User: The target is a bacterial transposase IS200-like domain-containing protein.

Target sequence: MKCKKEEFIEGAVFHFYNKTPERKLLFKCDNDYKYFLTKFKRDIKKYPCEVYAYCLMPNHFHFCLKQNSEKPIYRIFNDTLTSYALHYNSKYNLKGKLLQDRQQNKRIVNDSYLIAICKYIHNNPHKAGLVDDLEKWQYSNYLEYIGKRNGTLFSVELLENYHDDFLNYQDEMEEYQKNIDDKEFIDLLIDYELSKT

Starting binder: MSEEERYQVRKKEAFFAFMDELLEAVDEVKRTAGGMTKEEMAAELKRLADEIIERIKRRYGVDLSYLRKNIYAYIAQLVQ

Here is the predicted structure of the unmutated complex.
């Protein structure tokens, strides 16, 4: 599913995601993840946004971004994915497209849904069985929100506007991990949104 | 395909049908709202969602009522 271009207005919040074909890794090593994030950091300077949440997974990614100017933030991914695909194909001596389609996106309009999506994004590595402790996954901004890393790809605005939700965020994530119905609802909802593309 | 796998497919189909009907109801309520408050719209949509849950149960044999709290929270989002 993807929003119409007219929906990309200042102040709007979106969940972006994309994945590779079933048998293909998007990121094969630490350098691949870091290259992607370096280009993403470059490209958000051109299209101002708040980085509410992100997670890079071996075969897909998720971002939750707020648009901070009239410049449509879906263009961030046009630029980042072009640079990353060239890096990937050159490094691994491959040709052709790395991702099947452009990134998918959904507008987020409510505070409760926004926080649920952030938890969903941050919990991806635990759900996938890649780590037993989210602190061990380096390729999300969860670490910034629990005060364990000093990176720049997080939102002070989100922390301040949702102070209670982030005050004990590690405890909140542990509780989220125990609530099977919340996780299932979000998974089904995302699958639904994807089916509409 | 196992029975569990067939149930998971049917559950996803049921949820998709539920979402299609819910979003149509949201559009209809918003189009005909007239002077309704956000609280009144949310209450009407929760009532409609419960009706849709029952129709989906009859059609697909899948009871989505265990997700009612999540559906209600989502409805509150949609009317903001």

Reply: All complexes here are modeled, so structures and binding outcomes are predictions, not measurements.

User: What do N70P and A76P do? Binder Asn70 hydrogen-bonds to target Asp182 and rests on Phe185, while Ala76 grazes target Asn110.

Reply: The mutant ranks higher and becomes the reference. Pro70 lies against Asp182 and Phe185 without the hydrogen bond, and Pro76 still grazes Asn110. Binder Ile71 now reaches Phe185, and Gln77 gains hydrogen bonds to the target backbone at Val109 and Asn110. Proline tends to bend helices, so either mutation may reseat the binder's third helix.

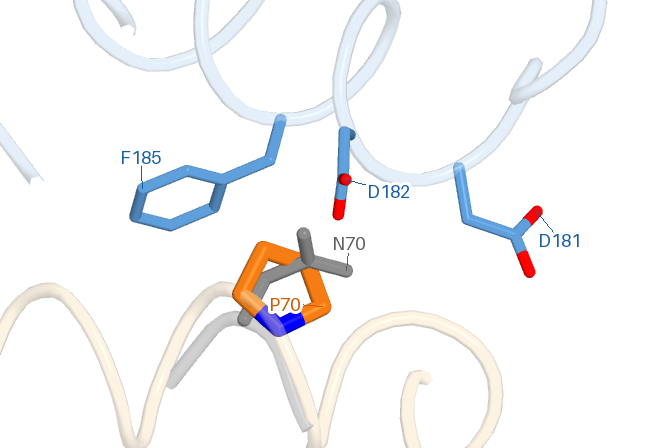
N70P beside target Asp181, Asp182 and Phe185, with the old side chain gray, the new one orange and target residues blue. Throughout, dashed lines are the polar contacts of just the one model drawn; the text counts only contacts that most of the models share.

User: What about K12M, F15M and Q77R? Lys12 forms a salt bridge with target Asp191, and Phe15 sits against target Phe185, Leu188 and Leu189. Gln77 hydrogen-bonds to the target backbone at Arg107, Val109 and Asn110.

Reply: This mutant is expected to be a much weaker binder, and the reference stands. It cannot be placed reliably, so its contacts are unknown. Losing the aromatic ring, the salt bridge or glutamine's amide could each matter.

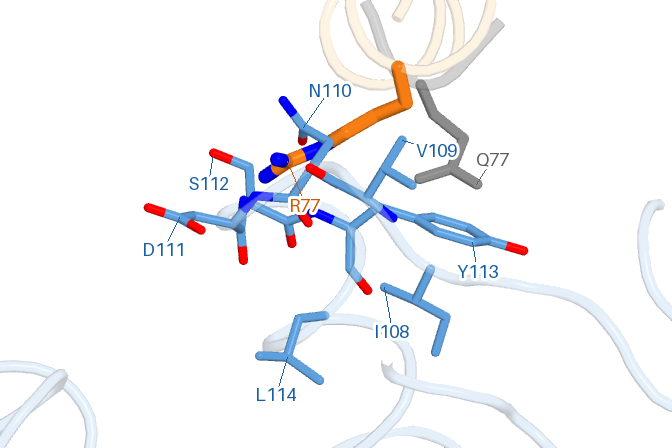
Q77R laid onto the reference pose, near target Val109, Asn110 and Tyr113.

User: And Y66F with Q77E? Tyr66 touches target Asp181 and hydrogen-bonds to Glu184, and Gln77 has those backbone bonds.

Reply: The pair ranks lower and is dropped. Phe66 touches only Glu184, with no hydroxyl to bond to it. Glu77 lies against target Val109, Asn110 and Tyr113 but loses the backbone bonds, probably because a carboxylate cannot donate hydrogen bonds as an amide can. Either loss could be responsible.

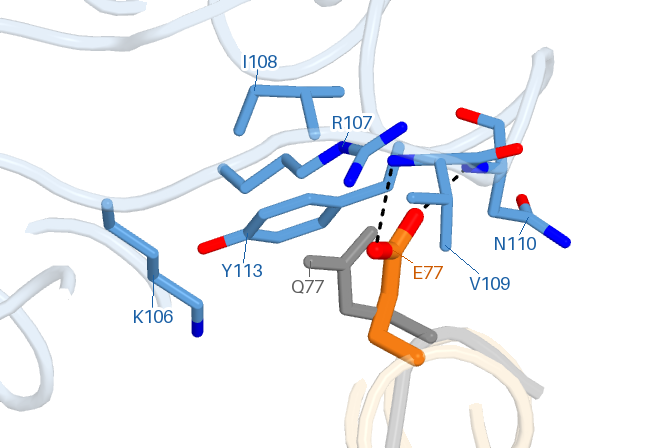
Q77E with target Arg107, Val109, Asn110 and Tyr113.

User: How do F16Y, L48Q and R58A fare? Phe16 lies against target Asp191, Tyr192 and Ser195. Leu48 and Arg58, in the second helix, make no lasting target contact.

Reply: They are expected to help, and this mutant is the new reference. Tyr16 keeps the ring's contacts and adds a hydrogen bond to the Asp191 backbone, although binder Lys12 loses its salt bridge there. The added bond is a plausible cause, but Gln48 and Ala58, still off the interface, may contribute.

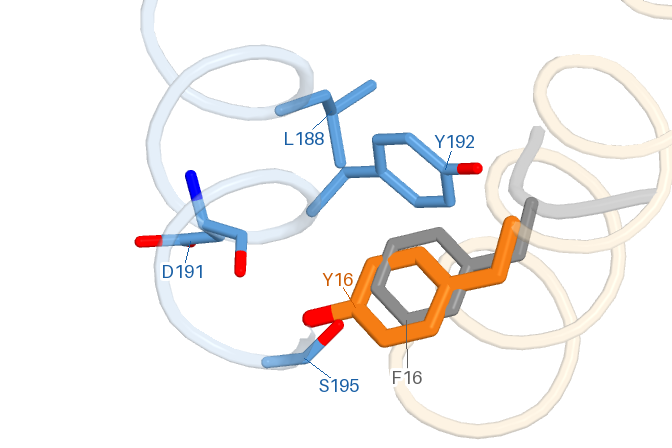
F16Y with target Asp191, Tyr192 and Ser195.

User: What happens with F15L and Y16H? Phe15 covers target Phe185, Leu188 and Leu189, and Tyr16 holds Asp191, Tyr192 and Ser195.

Reply: The mutant ranks far lower and is set aside. Leu15 retains only Leu188, and His16 merely brushes that same residue. The smaller side chains seem unable to cover this stretch of target helix.

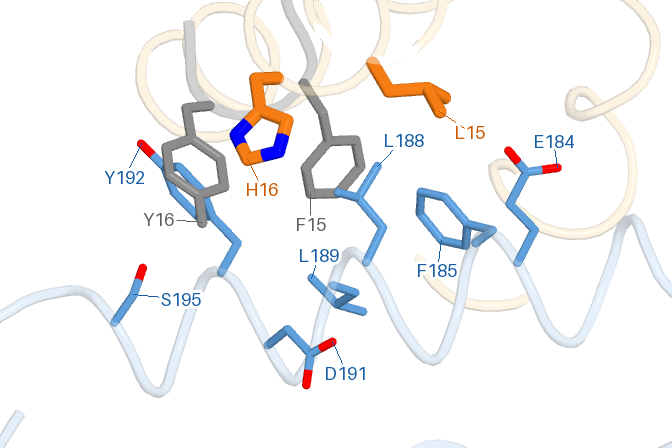
Y16H and F15L with target Phe185, Leu188, Asp191 and Tyr192.

User: What about K38P alone? Lys38, in the second helix, has no stable contact with the target.

Reply: It is expected to be a stronger binder and becomes the reference. Pro38 makes no stable contact either, so contacts don't explain the gain. Proline might stiffen the start of that helix.

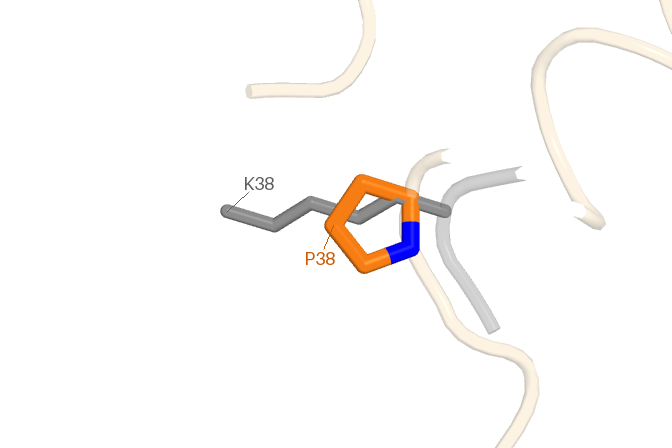
K38P, with no target residue near enough to draw.

User: And K11V, A73G and Y74R? Lys11 forms a salt bridge with target Glu184, and Ala73 grazes Asn110. Tyr74 hydrogen-bonds to target Lys106 and nestles against Tyr113, Phe185 and Leu189.

Reply: Together they are expected to hurt badly, so none is kept. Val11 only skims Glu184 and Leu188, and Gly73 loses contact. Arg74 keeps the packing and trades the Lys106 bond for a salt bridge with target Glu193. Binder Gln77 also loses its backbone bonds, perhaps because glycine loosens the helix, though no single mutation can be blamed.

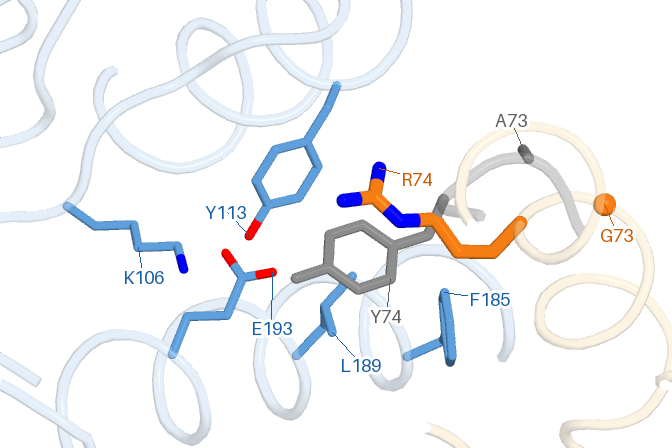
Y74R and A73G with target Lys106, Tyr113, Phe185 and Glu193.

User: What does L67A do? Leu67 rests against target Asp181 and Phe185.

Reply: It ranks far below the reference, which stays. Ala67 touches only Phe185, and other contacts rearrange: binder Tyr66 packs against Asp181 instead of Glu184, and Tyr74 swaps its bond from target Lys106 to Glu193. Leucine probably fills a space that sets how the third helix sits.

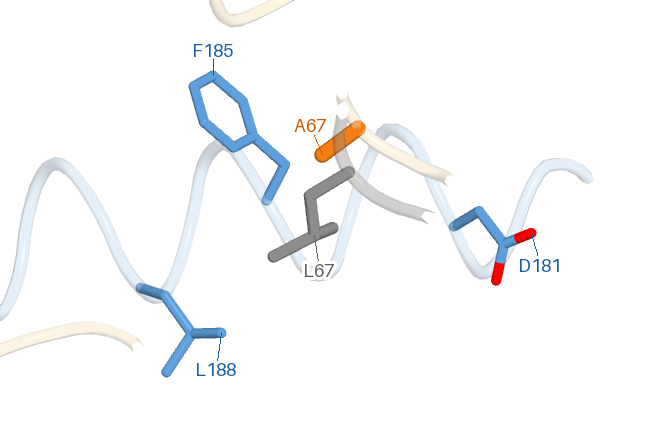
L67A with target Asp181, Phe185 and Leu188.

User: How about D20P, Y66W and Y74N? Asp20 hydrogen-bonds to target Tyr192 and forms a salt bridge with Lys196. Tyr66 bonds to Glu184, and Tyr74 touches Lys106, Tyr113, Phe185 and Leu189.

Reply: A much weaker binder is expected, and the mutant is discarded. The model settles on no dependable arrangement. Proline may disrupt the first helix, and both tyrosines are gone, but these effects cannot be separated.

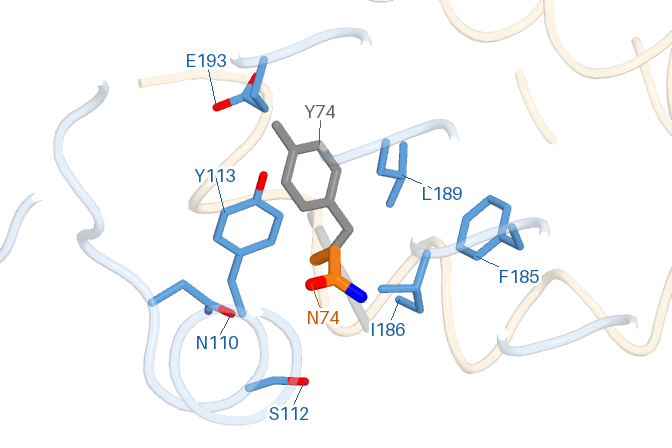
Y74N with target Tyr113, Phe185 and Leu189.

User: And D20V by itself, at the aspartate that meets target Tyr192 and Lys196?

Reply: That ranks far lower, leaving the reference unchanged. Val20 hardly reaches Tyr192 and forms neither the hydrogen bond nor the salt bridge. Binder Phe15 gains contact with Tyr192, apparently too little to compensate. The site seems to need the carboxylate.

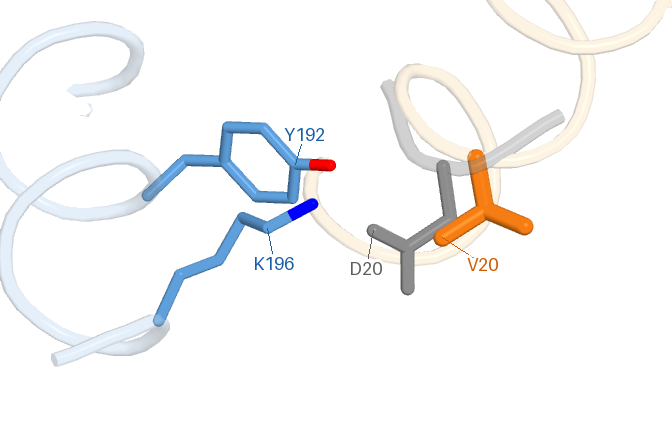
D20V with target Tyr192 and Lys196.

User: What about F15Y with L67K? Phe15 contacts target Phe185, Leu188 and Leu189, and Leu67 contacts Asp181 and Phe185.

Reply: These are expected to hurt greatly and are not kept. The binder's position is too uncertain to read contacts from. Both mutations bring polar groups toward hydrophobic Phe185, where burying them may be costly.

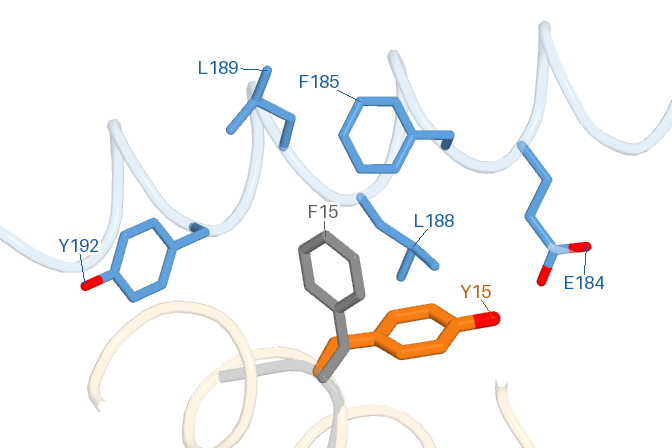
F15Y laid onto the reference pose, near target Phe185, Leu188 and Leu189.

User: How do Y16E, I71L and Y74H compare? Tyr16 lies along target Asp191, Tyr192 and Ser195, Ile71 touches Phe185, and Tyr74 spans Lys106, Tyr113, Phe185 and Leu189.

Reply: The reference stays, as this mutant ranks far lower. Glu16 loses contact, Leu71 keeps Phe185, and His74 retains only Tyr113 and Leu189. The binder shifts, with its Lys11 pairing with Asp181 instead of Glu184. Repulsion between Glu16 and Asp191 may contribute, as may the smaller ring at 74.

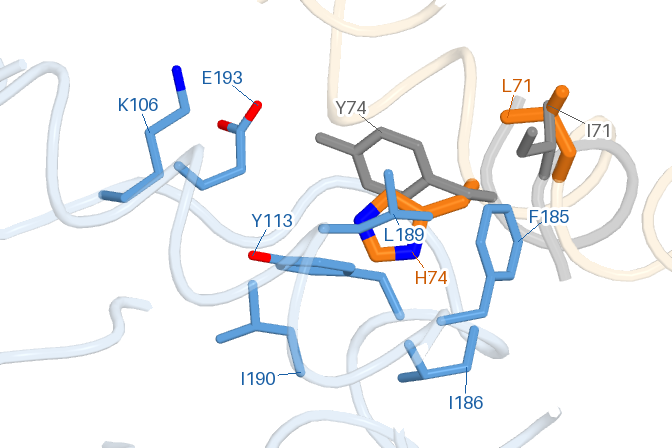
Y74H and I71L with target Lys106, Tyr113, Phe185 and Leu189.

User: And K11Q, Y16R and Q77L? Lys11 pairs with target Glu184, Tyr16 bonds to the Asp191 backbone, and Gln77 bonds to the backbone of Arg107, Val109 and Asn110.

Reply: The mutant is expected to bind much more weakly and is dropped. Gln11 hydrogen-bonds to Glu184, while Arg16 forms a salt bridge with Asp191 and a hydrogen bond to Ser195. Leu77 touches target Ser112 and bonds to Asn110 only through its own backbone. The new polar contacts apparently cannot replace the old set.

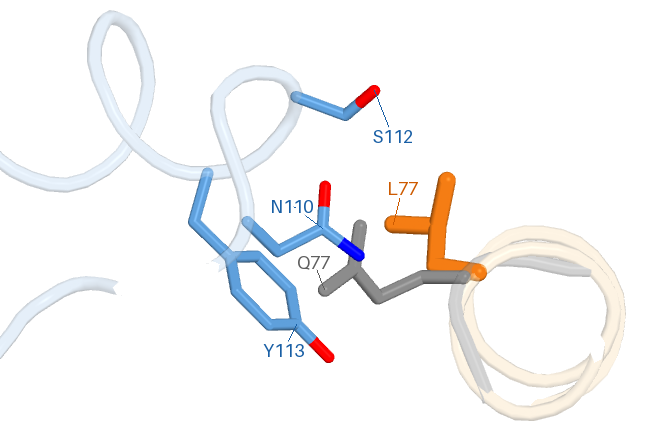
Q77L with target Asn110, Ser112 and Tyr113, the reference binder laid onto the new pose.

User: What about L67F with Q77R? Leu67 meets target Asp181 and Phe185, and Gln77 has its backbone bonds and touches Ile108 and Tyr113.

Reply: The pair ranks far lower and is not carried forward. Phe67 additionally reaches target Glu184 and Leu188, but binder Tyr66 loses Glu184 and Pro70 loses Asp182. Arg77 only rests on Asn110. The ring may crowd its neighbors, and arginine may be too long for the backbone bonds.

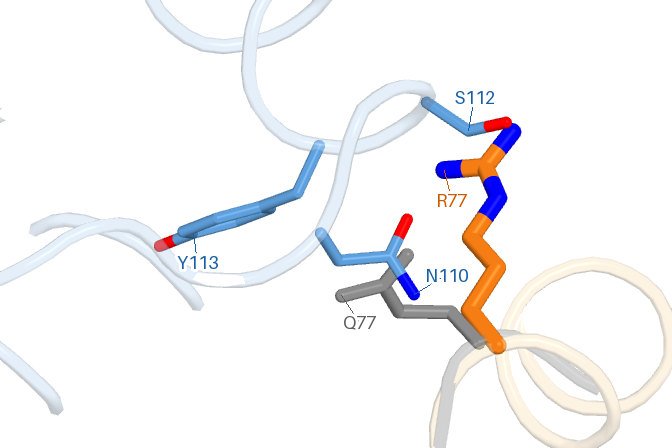
Q77R with target Asn110, Ser112 and Tyr113, the reference binder laid onto the new pose.

User: What do F15I, D20N and L67Y do? Phe15 and Leu67 both touch target Phe185, and Asp20 engages Tyr192 and Lys196.

Reply: They are expected to hurt severely, so the reference holds. No trustworthy complex emerges. Asparagine lacks the charge for a salt bridge, and the other mutations reshape the surface facing Phe185, so any could be responsible.

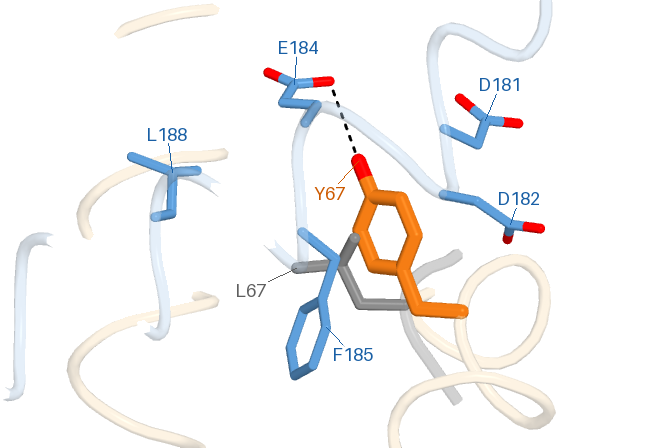
L67Y with target Asp181, Glu184, Phe185 and Leu188.

User: And Y74W alone? Tyr74 bonds to target Lys106 and lies against Tyr113, Phe185 and Leu189.

Reply: It ranks far lower and is not kept. Trp74 preserves the packing but loses the Lys106 bond. This suggests that an aromatic ring is not enough, and that tyrosine's hydroxyl or its size matters.

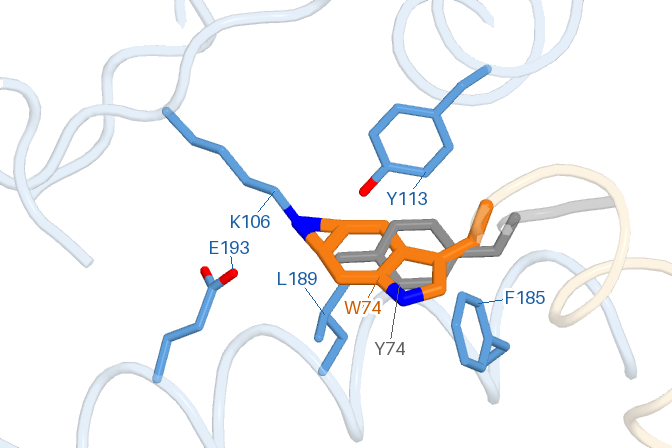
Y74W with target Lys106, Tyr113, Phe185 and Leu189.

User: Which design is best overall, and what does this target want?

Reply: The best carries F16Y, K38P, L48Q, R58A, N70P and A76P. It ranks far above the start, with a confidently predicted interface.

Final binder: MSEEERYQVRKKEAFYAFMDELLEAVDEVKRTAGGMTPEEMAAELKRQADEIIERIKARYGVDLSYLRKPIYAYIPQLVQ

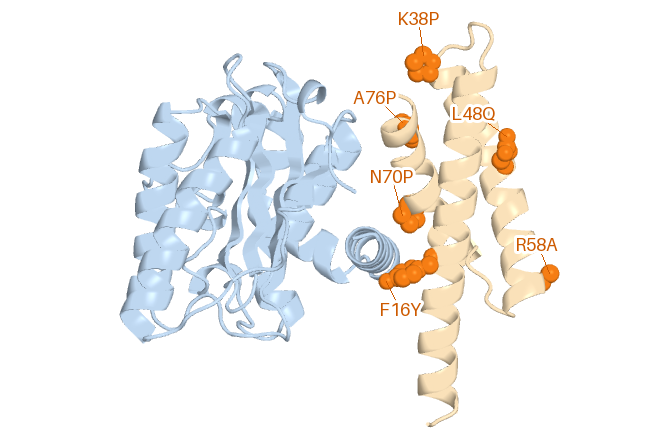
The final complex, with the target pale blue, the binder pale orange and side chains that differ from the start as orange spheres.

The predictions favor a hydrophobic center, with binder Phe15, Met19, Leu67, Ile71 and Tyr74 covering the patch formed by target Phe185, Leu188 and Leu189. Polar contacts surround it. Binder Lys11 and Tyr66 meet target Glu184, Tyr16 bonds to the Asp191 backbone, Asp20 engages Tyr192 and Lys196, Tyr74 reaches Lys106, and Gln77's amide holds the backbone of Arg107, Val109 and Asn110.

Single mutations most directly support leucine at binder position 67, aspartate at 20, tyrosine at 74 and, away from the interface, proline at 38. Support for the rest, including the paired prolines at 70 and 76, is less direct. The predictions disfavor shrinking Leu67, making position 20 hydrophobic and enlarging Tyr74. Every combination that replaces Phe15, Tyr16 or Gln77 also ranks lower, even when it adds a salt bridge.